# Substitutions in an antibody Fv against a DUF1871 protein

The target was a DUF1871 domain-containing protein from Enterobacterales.

Target sequence: MNDAIMREKVRYILLHEWDPIGVSELTEAQDEYDSYVQPMCEIINQGKDATEIYSYLCWIVNDYMCLDIDEETNRIVASKLSMLH

Starting Fv, numbered sequentially along VH and along VL: VH: EVQLVQSGGGLVKPGGSLRLSCAASGITLSDNYMSWVRQAPGKGLEWVSVINTNGNTAYADSVKGRFTISRDNSKNTLYLQMNSLRAEDTAVYYCARISDETDTSDYFDYWGQGTLVTVSS VL: DIQMTQSPSSLSASVGDRVTITCRASQSILNFLNWYQQKPGKAPKLLIYAASNLQSGVPSRFSGSGSETEFTLTISSLHPDDFATYYCQQSLDLASLTFGQGTKVEIK

In silico complex, binder last:
């Protein structure tokens, strides 16, 4: 998969499937998770597995955003992201 | 020229096991996404499993926990281990490569010839 | 999982007819939609990738359109060689690469 396709898929998944803040339907918030896209692409390109990606998603939600973790969503999202390499 | 040559398959009783093989030439399996797709007689295509370049795997819900995709890089061969087989697993099984040669999408570009698995009492 | 629904399930048409097959996704898949042709006893063959891009070697009478949840495959003038079953397939979610149920095109 090339970097442009991966980046587009990561951006979509973070906004529409992960969306821990709940902003995916707000036109003015479509860039809310853009700062996570490049770091996520780097993690994927390093060959991190779903467990490692899950831990990273949980850290962002709990420690950085200070939100409760939806563990099932984070597992599903991590599994999808781990396949993008 | 890329070729995917399948082997294995046959008749097996419910609850039994079978391993399918897909030997590749013209590509290196560890550099490619590889997938299994099945087609029950007279029915449509059903995706079964995928393995990416890192060895990460995913499975259709209908086979999860019973089937295992793997590869042996030294033999350039993809495998599907099928356990706890059921009548509804009866199908022609294809191995296929997912191409990343374009900048626009991922798609199945090379397919094996298909291997019939029949699960019957 | 992303459900892919094709319509119609089958159709009969004459040589020279315009044929349109529709594929609907249960959620947006952007443009990550592929079309395949399968003839009896053979593996599928890619026709269209990323909704609208014609694969090399595929006749120009085939075209694809759509995005998000609604996609179409069009054969502008049906040829006898186009008797086959056609499948759509989404490639957004690589952890679950689902196909539509297929559309059988029969030549009258």
């Amino acid at each position: 998969m090339n970097d442009a396709i991966m980046r587009e898929k990561v951006r979509y998944i973070l906004l529409h499937e992960w969306d821990p803040i709940g902003v995916s339907e707000l036109t003015e918030a479509q860039d809310e998770y853009d700062s996570y896209v490049q770091p996520m692409c780097e993690i994927i390109n390093q060959g991190k597995d779903a467990t490692e990606i899950y831990s990273y998603l949980c850290w962002i939600v709990n420690d950085y955003m200070c939100l409760d973790i939806d563990e099932e969503t984070n597992r599903i999202v991590a599994s999808k992201l781990s396949m993008l390499h | 020229e890329v070729q995917l040559v399948q082997s294995g398959g046959g008749l097996v009783k419910p609850g039994g096991s079978l391993r399918l093989s897909c030997a590749a030439s013209g590509i290196t399996l560890s550099d490619n996404y590889m997938s299994w797709v099945r087609q029950a007689p007279g029915k449509g295509l059903e995706w079964v499993s995928v393995i990416n370049t890192n060895g990460n795997t995913a499975y259709a819900d209908s086979v999860k926990g019973r089937f295992t995709i793997s590869r042996d890089n030294s033999k350039n061969t993809l495998y599907l281990q099928m356990n706890s087989l059921r009548a509804e697993d009866t199908a022609v099984y294809y191995c296929a490569r997912i191409s990343d040669e374009t900048d626009t999408s991922d798609y199945f570009d090379y397919w094996g010839q298909g291997t019939l698995v029949t699960v019957s009492s | 999982d992303i459900q892919m629904t094709q319509s119609p399930s089958s159709l009969s048409a004459s040589v020279g007819d315009r044929v349109t097959i529709t594929c609907r996704a249960s959620q947006s898949i952007l443009n990550f939609l592929n079309w395949y042709q399968q003839k009896p006893g053979k593996a599928p063959k890619l026709l269209i990738y990323a909704a609208s891009n014609l694969q090399s070697g595929v006749p120009s009478r085939f075209s694809g359109s759509g995005s998000e949840t609604e996609f179409t495959l069009t054969i502008s003038s049906l040829h006898p060689d186009d008797f086959a079953t056609y499948y759509c397939q989404q490639s957004l979610d690589l952890a679950s690469l689902t196909f539509g149920q297929g559309t059988k095109v029969e030549i009258k």

Binding was never measured; all structures and effects described here were computed predictions.

## 1. VH N52T/VL S91L

Against the parent sequence (the best design so far), VH N52T/VL S91L was predicted to give a poorer binder and was discarded. In CDR-H2, VH Asn52 had hydrogen-bonded to the target's Ser82 backbone and rested against its Met83. Threonine kept only the Met83 contact, perhaps for lack of reach, and VH Val50 lost hold of that methionine. VL residue 91 still bonded to target Lys9 through its backbone.

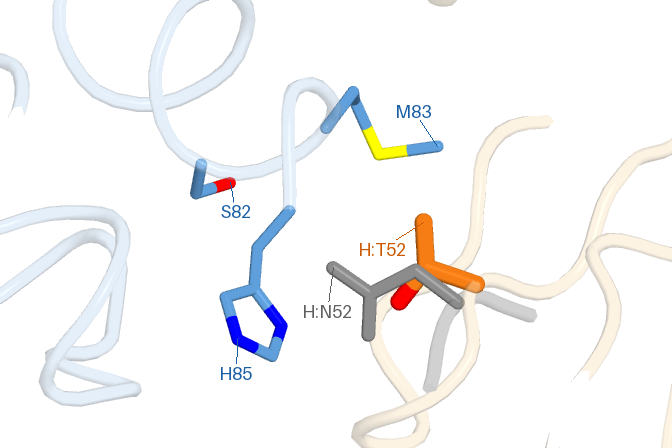
VH N52T near target Ser82, Met83 and His85, with the old side chain gray, the new one orange and target residues blue. Only one of the repeated predictions is pictured each time, with dashes for its possible hydrogen bonds; the description keeps to bonds found in a majority of the models.

## 2. VH Y33R/T102L, VL S28D

The predicted affinity of VH Y33R/T102L with VL S28D came out behind the parent's. VH Tyr33, in CDR-H1, had hydrogen-bonded to the backbone of target Met83, Leu84 and His85 while lying against Met83 and His85. Arginine retained only the His85 backbone bond, suggesting that the aromatic ring mattered. VH Leu102 gave up a faint contact with target Ile5, and VL Asp28 engaged target Tyr12 as serine had.

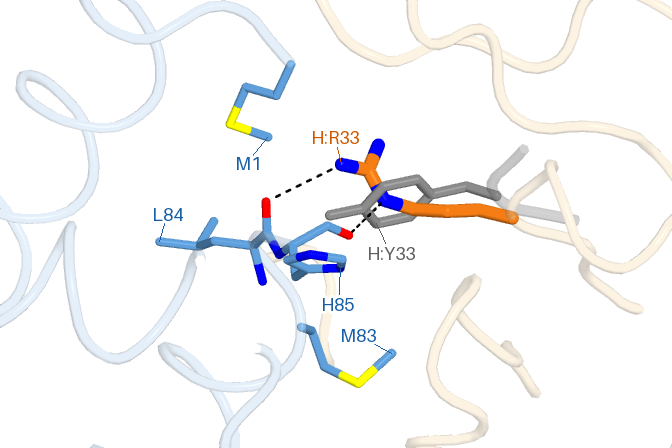
VH Y33R with target Met83, Leu84 and His85.

## 3. VH A58I/VL L94P

Compared with the parent, the binder carrying VH A58I/VL L94P showed a loss of predicted affinity. VH residue 58 still met target Met83. In CDR-L3, proline kept VL Leu94's contact with target Leu84 but traded Met83 for Ile13. Its rigid ring may have shifted the loop: VL Asp93 ended up near the like-charged target Glu17, and CDR-L1 lost hydrogen bonds to target Tyr12 and Glu17.

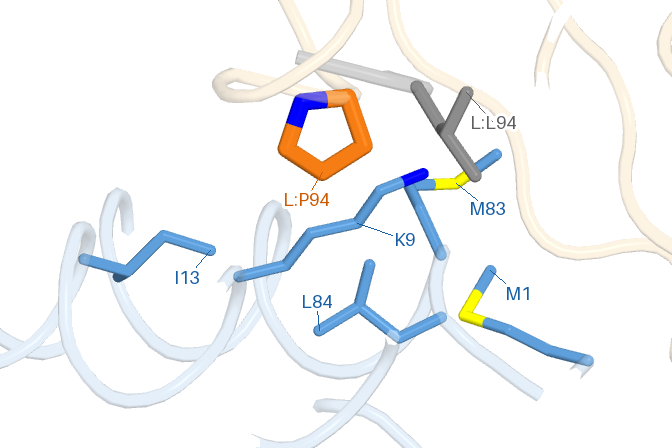
VL L94P with target Ile13, Met83 and Leu84.

## 4. VH V50M/N56L, VL D93R

For VH V50M/N56L with VL D93R, predicted affinity fell sharply, and the complex could not be modelled reliably. VL Asp93 had formed a salt bridge with target Lys80, which arginine would be expected to repel. Leucine could not reproduce VH Asn56's hydrogen bond to the target's Ser82 backbone, and methionine added length where VH Val50 already touched target Met83. Any of these could have contributed.

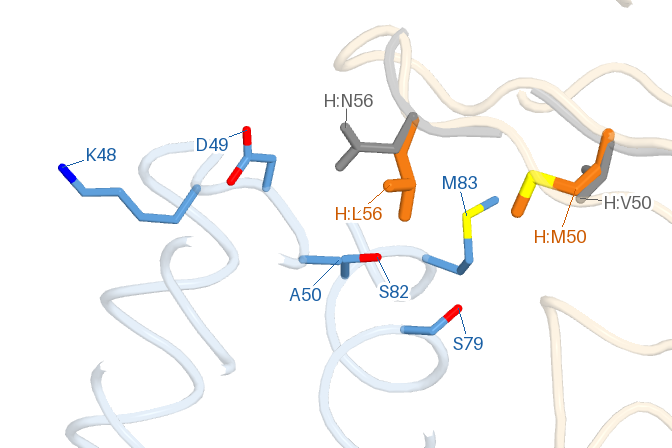
VH N56L and V50M, overlaid on the parent's pose, near target Ser82 and Met83.

## 5. VH A58S/T104P, VL D93T

Under VH A58S/T104P and VL D93T, predicted affinity moved far downward, with no dependable binding arrangement. Threonine removed the charge that paired with target Lys80, and serine put a hydroxyl where VH Ala58 had met target Met83. VH Thr104 had only grazed target Ile5, but proline might have distorted CDR-H3.

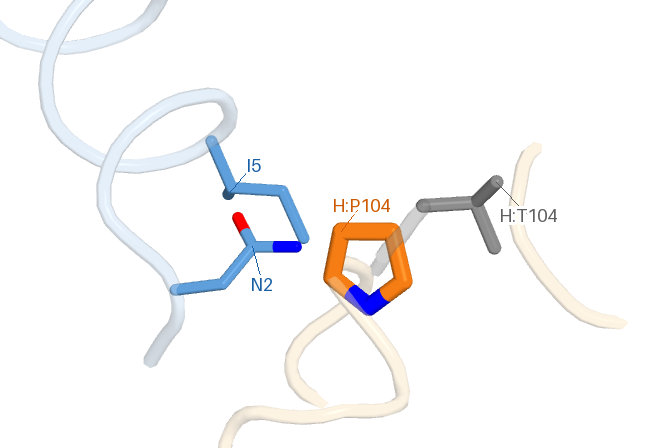
VH T104P, overlaid on the parent's pose, near target Asn2 and Ile5.

## 6. VH D106W/VL L94E

Of the parent and the VH D106W/VL L94E variant, the better predicted binder was the parent, by a wide margin. The variant's placement was uncertain, so only the old contacts offered clues. Bulky tryptophan replaced VH Asp106, the salt-bridge partner of target Lys9, while glutamate brought charge to a position that had nestled against hydrophobic target Met83 and Leu84.

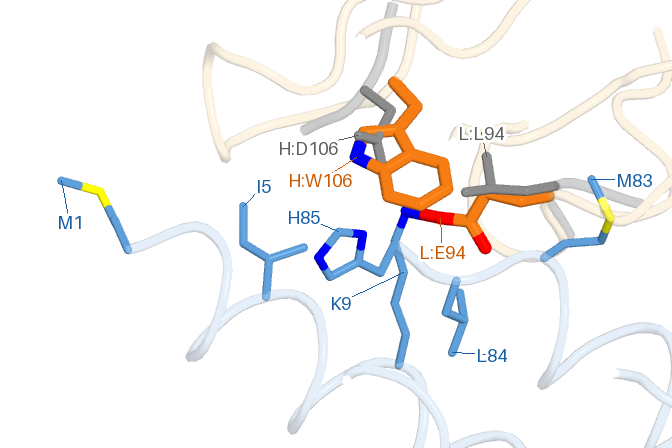
VL L94E and VH D106W with target Lys9, Met83 and Leu84.

## 7. VH T104W, VL F32N/L94E

VH T104W with VL F32N/L94E was predicted to leave a much poorer binder, again without a trustworthy pose. The ring of VL Phe32 had covered target Ile5, Glu8 and Lys9, a stretch that small, polar asparagine would struggle to span. Tryptophan added bulk near target Ile5. The recurrence of VL L94E made charge there a suspect, though it was never tested alone.

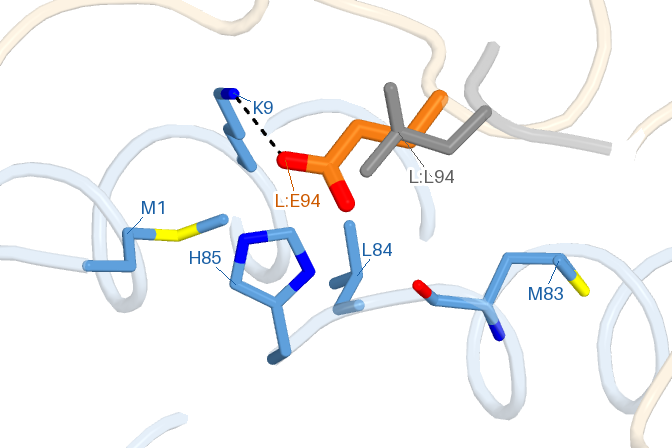
VL L94E with target Met83, Leu84 and His85.

## 8. VH N54H/T104G

The predicted affinity of VH N54H/T104G came out ahead, and this variant became the parent sequence. VH Asn54 had hydrogen-bonded to target His85, whereas histidine lay against Gly47 in another target loop. VH Gly104 made a backbone hydrogen bond to target Lys9.

Neighbours adjusted too: VH Asn56 gained a bond to the target's Lys48 backbone, and VH Asp106 took up target His85. These gains apparently outweighed losses that included VH Tyr33's bond to the His85 backbone, but neither substitution could claim sole credit.

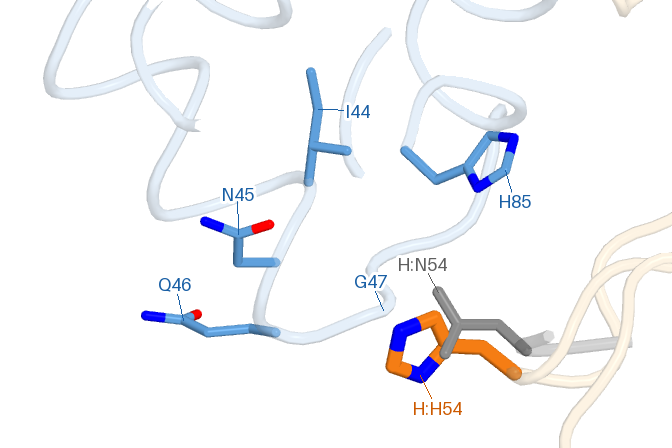
VH N54H with target Gly47 and His85.

## 9. VH D100I/VL L92E

The binder carrying VH D100I/VL L92E showed a gain in predicted affinity and became the next parent. VH Asp100 had by now only brushed target His85, and isoleucine supplied a nonpolar surface against it. VL Leu92 had leaned on target Lys9 and Tyr12; glutamate instead formed a salt bridge with target Lys80, despite approaching the negative Glu17. The new contacts seemed to compensate for losing VH Asp106's bridge to target Lys9 and the CDR-L1 bonds to target Tyr12 and Glu17.

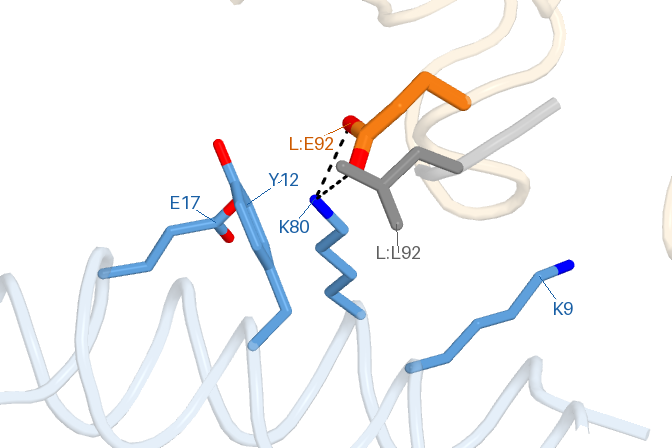
VL L92E with target Lys9, Tyr12, Glu17 and Lys80.

## 10. VH D106E/VL S28V

For VH D106E/VL S28V, predicted affinity stayed about level, so the parent was kept. The longer VH Glu106 bridged to target Lys9 while preserving aspartate's hydrogen bond and packing with target His85. VL Val28 skimmed target Tyr12, where serine had no stable contact, and VL Leu30 and Phe32 settled against target Tyr12 and Lys9, respectively. The added contacts did not explain the flat result.

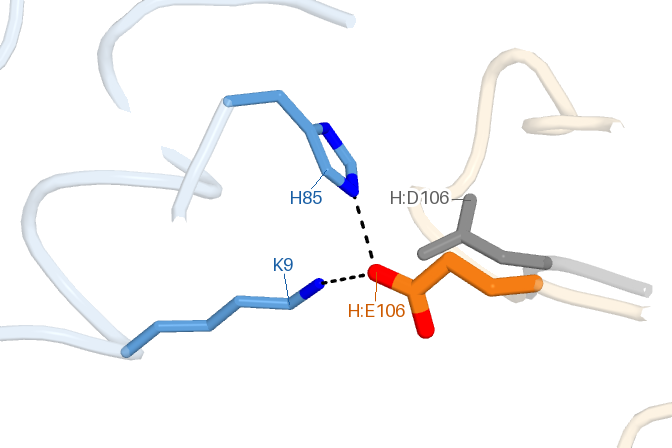
VH D106E with target Lys9 and His85.

## 11. VH I100N/T102E, VL E92L

Under VH I100N/T102E and VL E92L, predicted affinity moved downward. VL Leu92 returned to target Lys9 and Tyr12, giving up the Lys80 salt bridge. VH Asn100 added a hydrogen bond to target His85, and VH residue 102 remained peripheral. The polar contacts lost in variant 9 reappeared, although VH Asn56 lost its bond to target Ser82. This pointed to the value of VH Ile100, VL Glu92 or both.

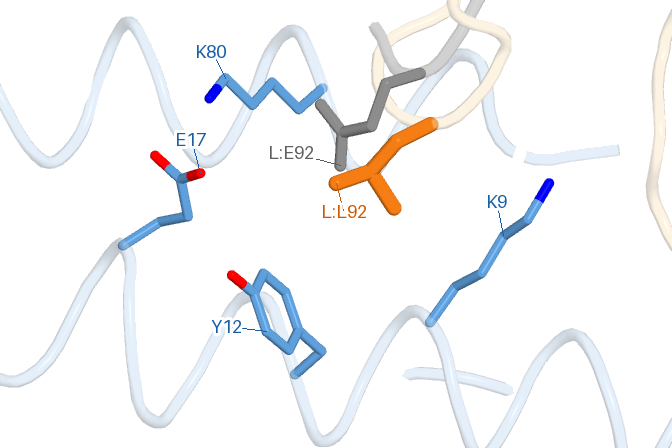
VL E92L with target Lys9, Tyr12, Glu17 and Lys80.

## 12. VH Y33D/N56R, VL E92L

Between the parent and VH Y33D/N56R with VL E92L, the parent was by far the better predicted binder. No credible complex emerged. The variant removed VH Tyr33's ring from target Met83 and His85, and VL Glu92's charge from target Lys80. Long arginine also replaced VH Asn56, whose compact amide had bonded to the backbone of target Lys48 and Ser82 while resting against Asp49.

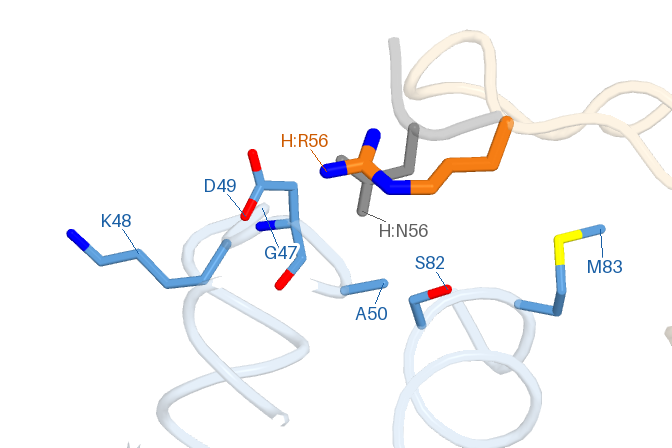
VH N56R with target Lys48, Asp49 and Ser82.

## 13. VH Y33D/I100N, VL A95G

VH Y33D/I100N with VL A95G was predicted to yield a poorer binder. VH Asp33 and Asn100 both hydrogen-bonded to target His85, but tyrosine's packing and its bonds to the target's Met83 and Leu84 backbone were gone. VL Gly95 lost alanine's contact with target Ser79. New polar bonds, including some from CDR-H3 to target Asn2 and Lys9, apparently could not replace that close fit.

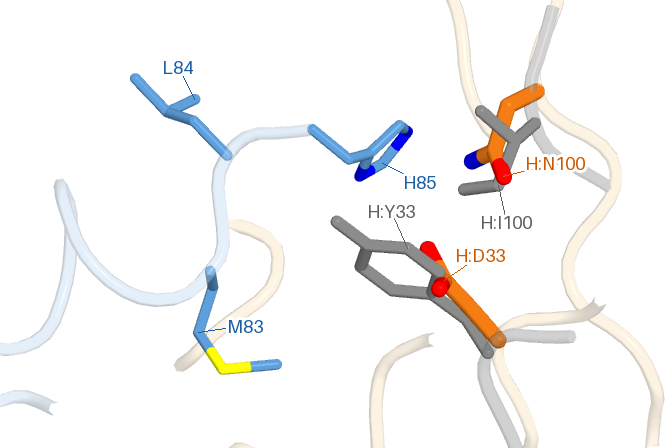
VH Y33D and I100N with target Met83, Leu84 and His85.

## 14. VH I100F/VL D93L

The predicted affinity of VH I100F/VL D93L came out far behind, and its docking was unresolved. Phenylalanine may have crowded target His85 where isoleucine had fitted. VL Asp93 no longer formed a salt bridge in this parent but still lay against target Lys80, so leucine removed a small, negative neighbour of that lysine.

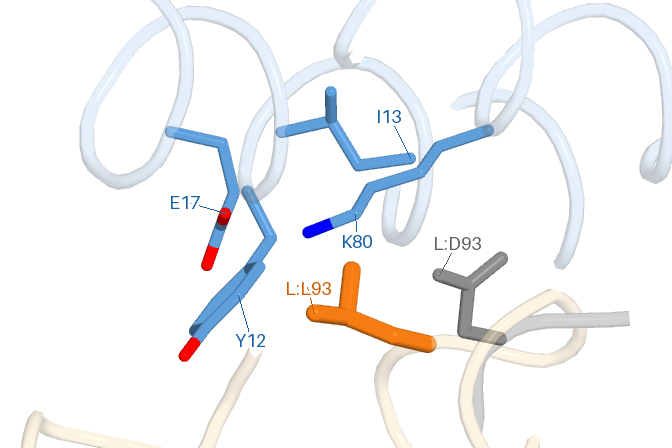
VL D93L with target Tyr12, Glu17 and Lys80.

## 15. VH I51V/VL D93E

The binder carrying VH I51V/VL D93E showed a large loss of predicted affinity. Both substitutions were conservative: VH Val51 lost only a marginal contact with target Met83, and VL Glu93 still lay against target Lys80. The contacts did not account for so large a drop. Since glutamate preserved the charge, charge alone could not explain the poor run of variants at VL position 93.

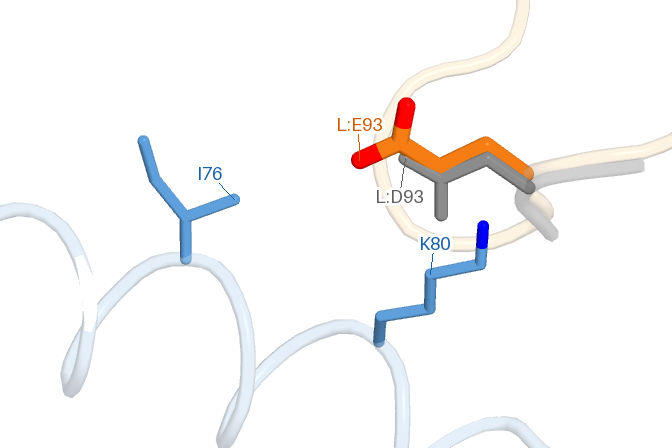
VL D93E with target Ile76 and Lys80.

## 16. VH T102L/D103I

For VH T102L/D103I, predicted affinity stayed roughly level, and the parent was retained. VH Ile103 made a firmer hydrophobic contact with target Ile5 than aspartate had, while VH Leu102 lost light contacts with target Met1, Asn2 and Ile5. This part of CDR-H3 appeared tolerant, unless the two effects cancelled.

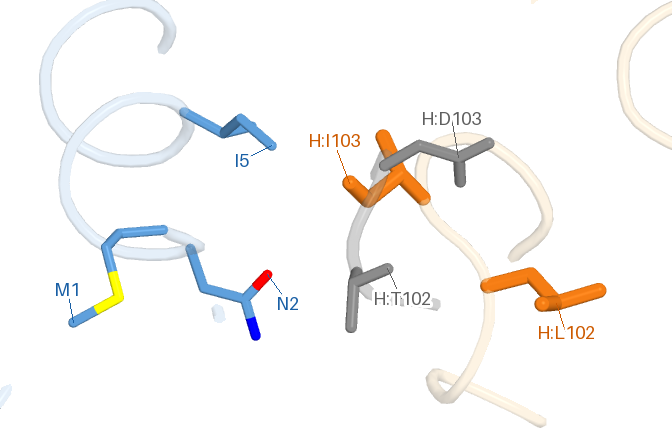
VH D103I and T102L with target Met1, Asn2 and Ile5.

## 17. VH G104T/D106E, VL S28V

Under VH G104T/D106E and VL S28V, predicted affinity moved upward, making this the parent sequence. As in variant 10, VH Glu106 engaged target Lys9 and His85, and CDR-L1 closed on target Tyr12 and Lys9. VL Leu94 also regained target Met83.

Only G104T separated this variant from variant 10, so restoring threonine apparently tipped the balance in this background. VH Thr104 merely grazed target Ile5; it may instead have helped by steadying a loop that glycine left flexible.

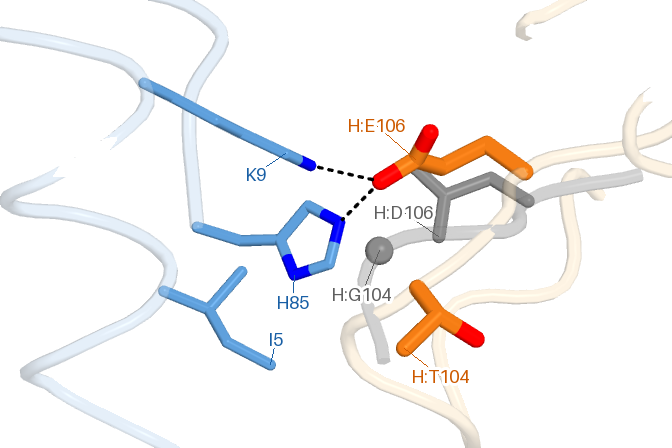
VH D106E and G104T with target Ile5, Lys9 and His85.

## 18. VH N52Y/E106T, VL L30M

Of the parent and VH N52Y/E106T with VL L30M, the parent was predicted to bind much better. The variant had no reliable pose. Tyrosine replaced the small amide that bonded to target Ser82, threonine lacked the charge and length to link target Lys9 and His85, and methionine altered VL Leu30's surface against target Tyr12. The blame could not be divided.

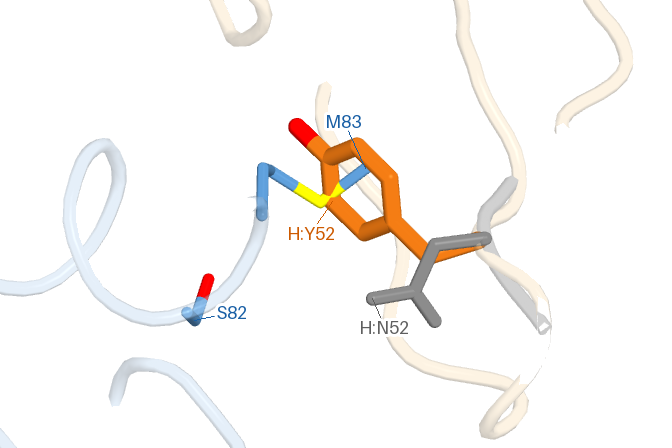
VH N52Y, overlaid on the parent's pose, near target Ser82 and Met83.

## What the target wants from a binder

Variant 17 was the best design, with a confidently modelled interface and far better predicted binding than the start. It carried VH N54H/D100I/D106E and VL S28V/L92E.

Final sequence: VH: EVQLVQSGGGLVKPGGSLRLSCAASGITLSDNYMSWVRQAPGKGLEWVSVINTHGNTAYADSVKGRFTISRDNSKNTLYLQMNSLRAEDTAVYYCARISIETDTSEYFDYWGQGTLVTVSS VL: DIQMTQSPSSLSASVGDRVTITCRASQVILNFLNWYQQKPGKAPKLLIYAASNLQSGVPSRFSGSGSETEFTLTISSLHPDDFATYYCQQSEDLASLTFGQGTKVEIK

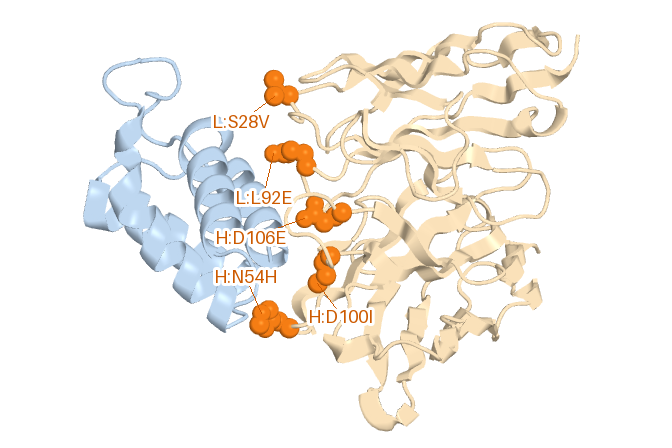
The final complex, with the target pale blue, the binder pale orange and side chains that differ from the start as orange spheres.

The predictions favored a close grip on target residues 82–85. That meant aromatic VH Tyr33 over Met83 and His85, hydrophobic VH Val50 and VL Leu94 against Met83, and branched VH Ile100 against His85. The small amides of VH Asn52 and Asn56 bonded to the target's backbone, while VH His54 reached target Gly47.

They also favored acids facing the target's lysines: VH Glu106 at Lys9, and VL Glu92 with Asp93 at Lys80. Nonpolar VL Leu30 and Phe32 covered target Tyr12 and Lys9, and threonine was preferred to glycine at VH 104 in the final background.

Although most substitutions were tested only in combination, the predictions argued against replacing VH Tyr33, Asn52, Asn56 or VL Asp93, removing the acid at VH 106, or putting charge or proline at VL 94.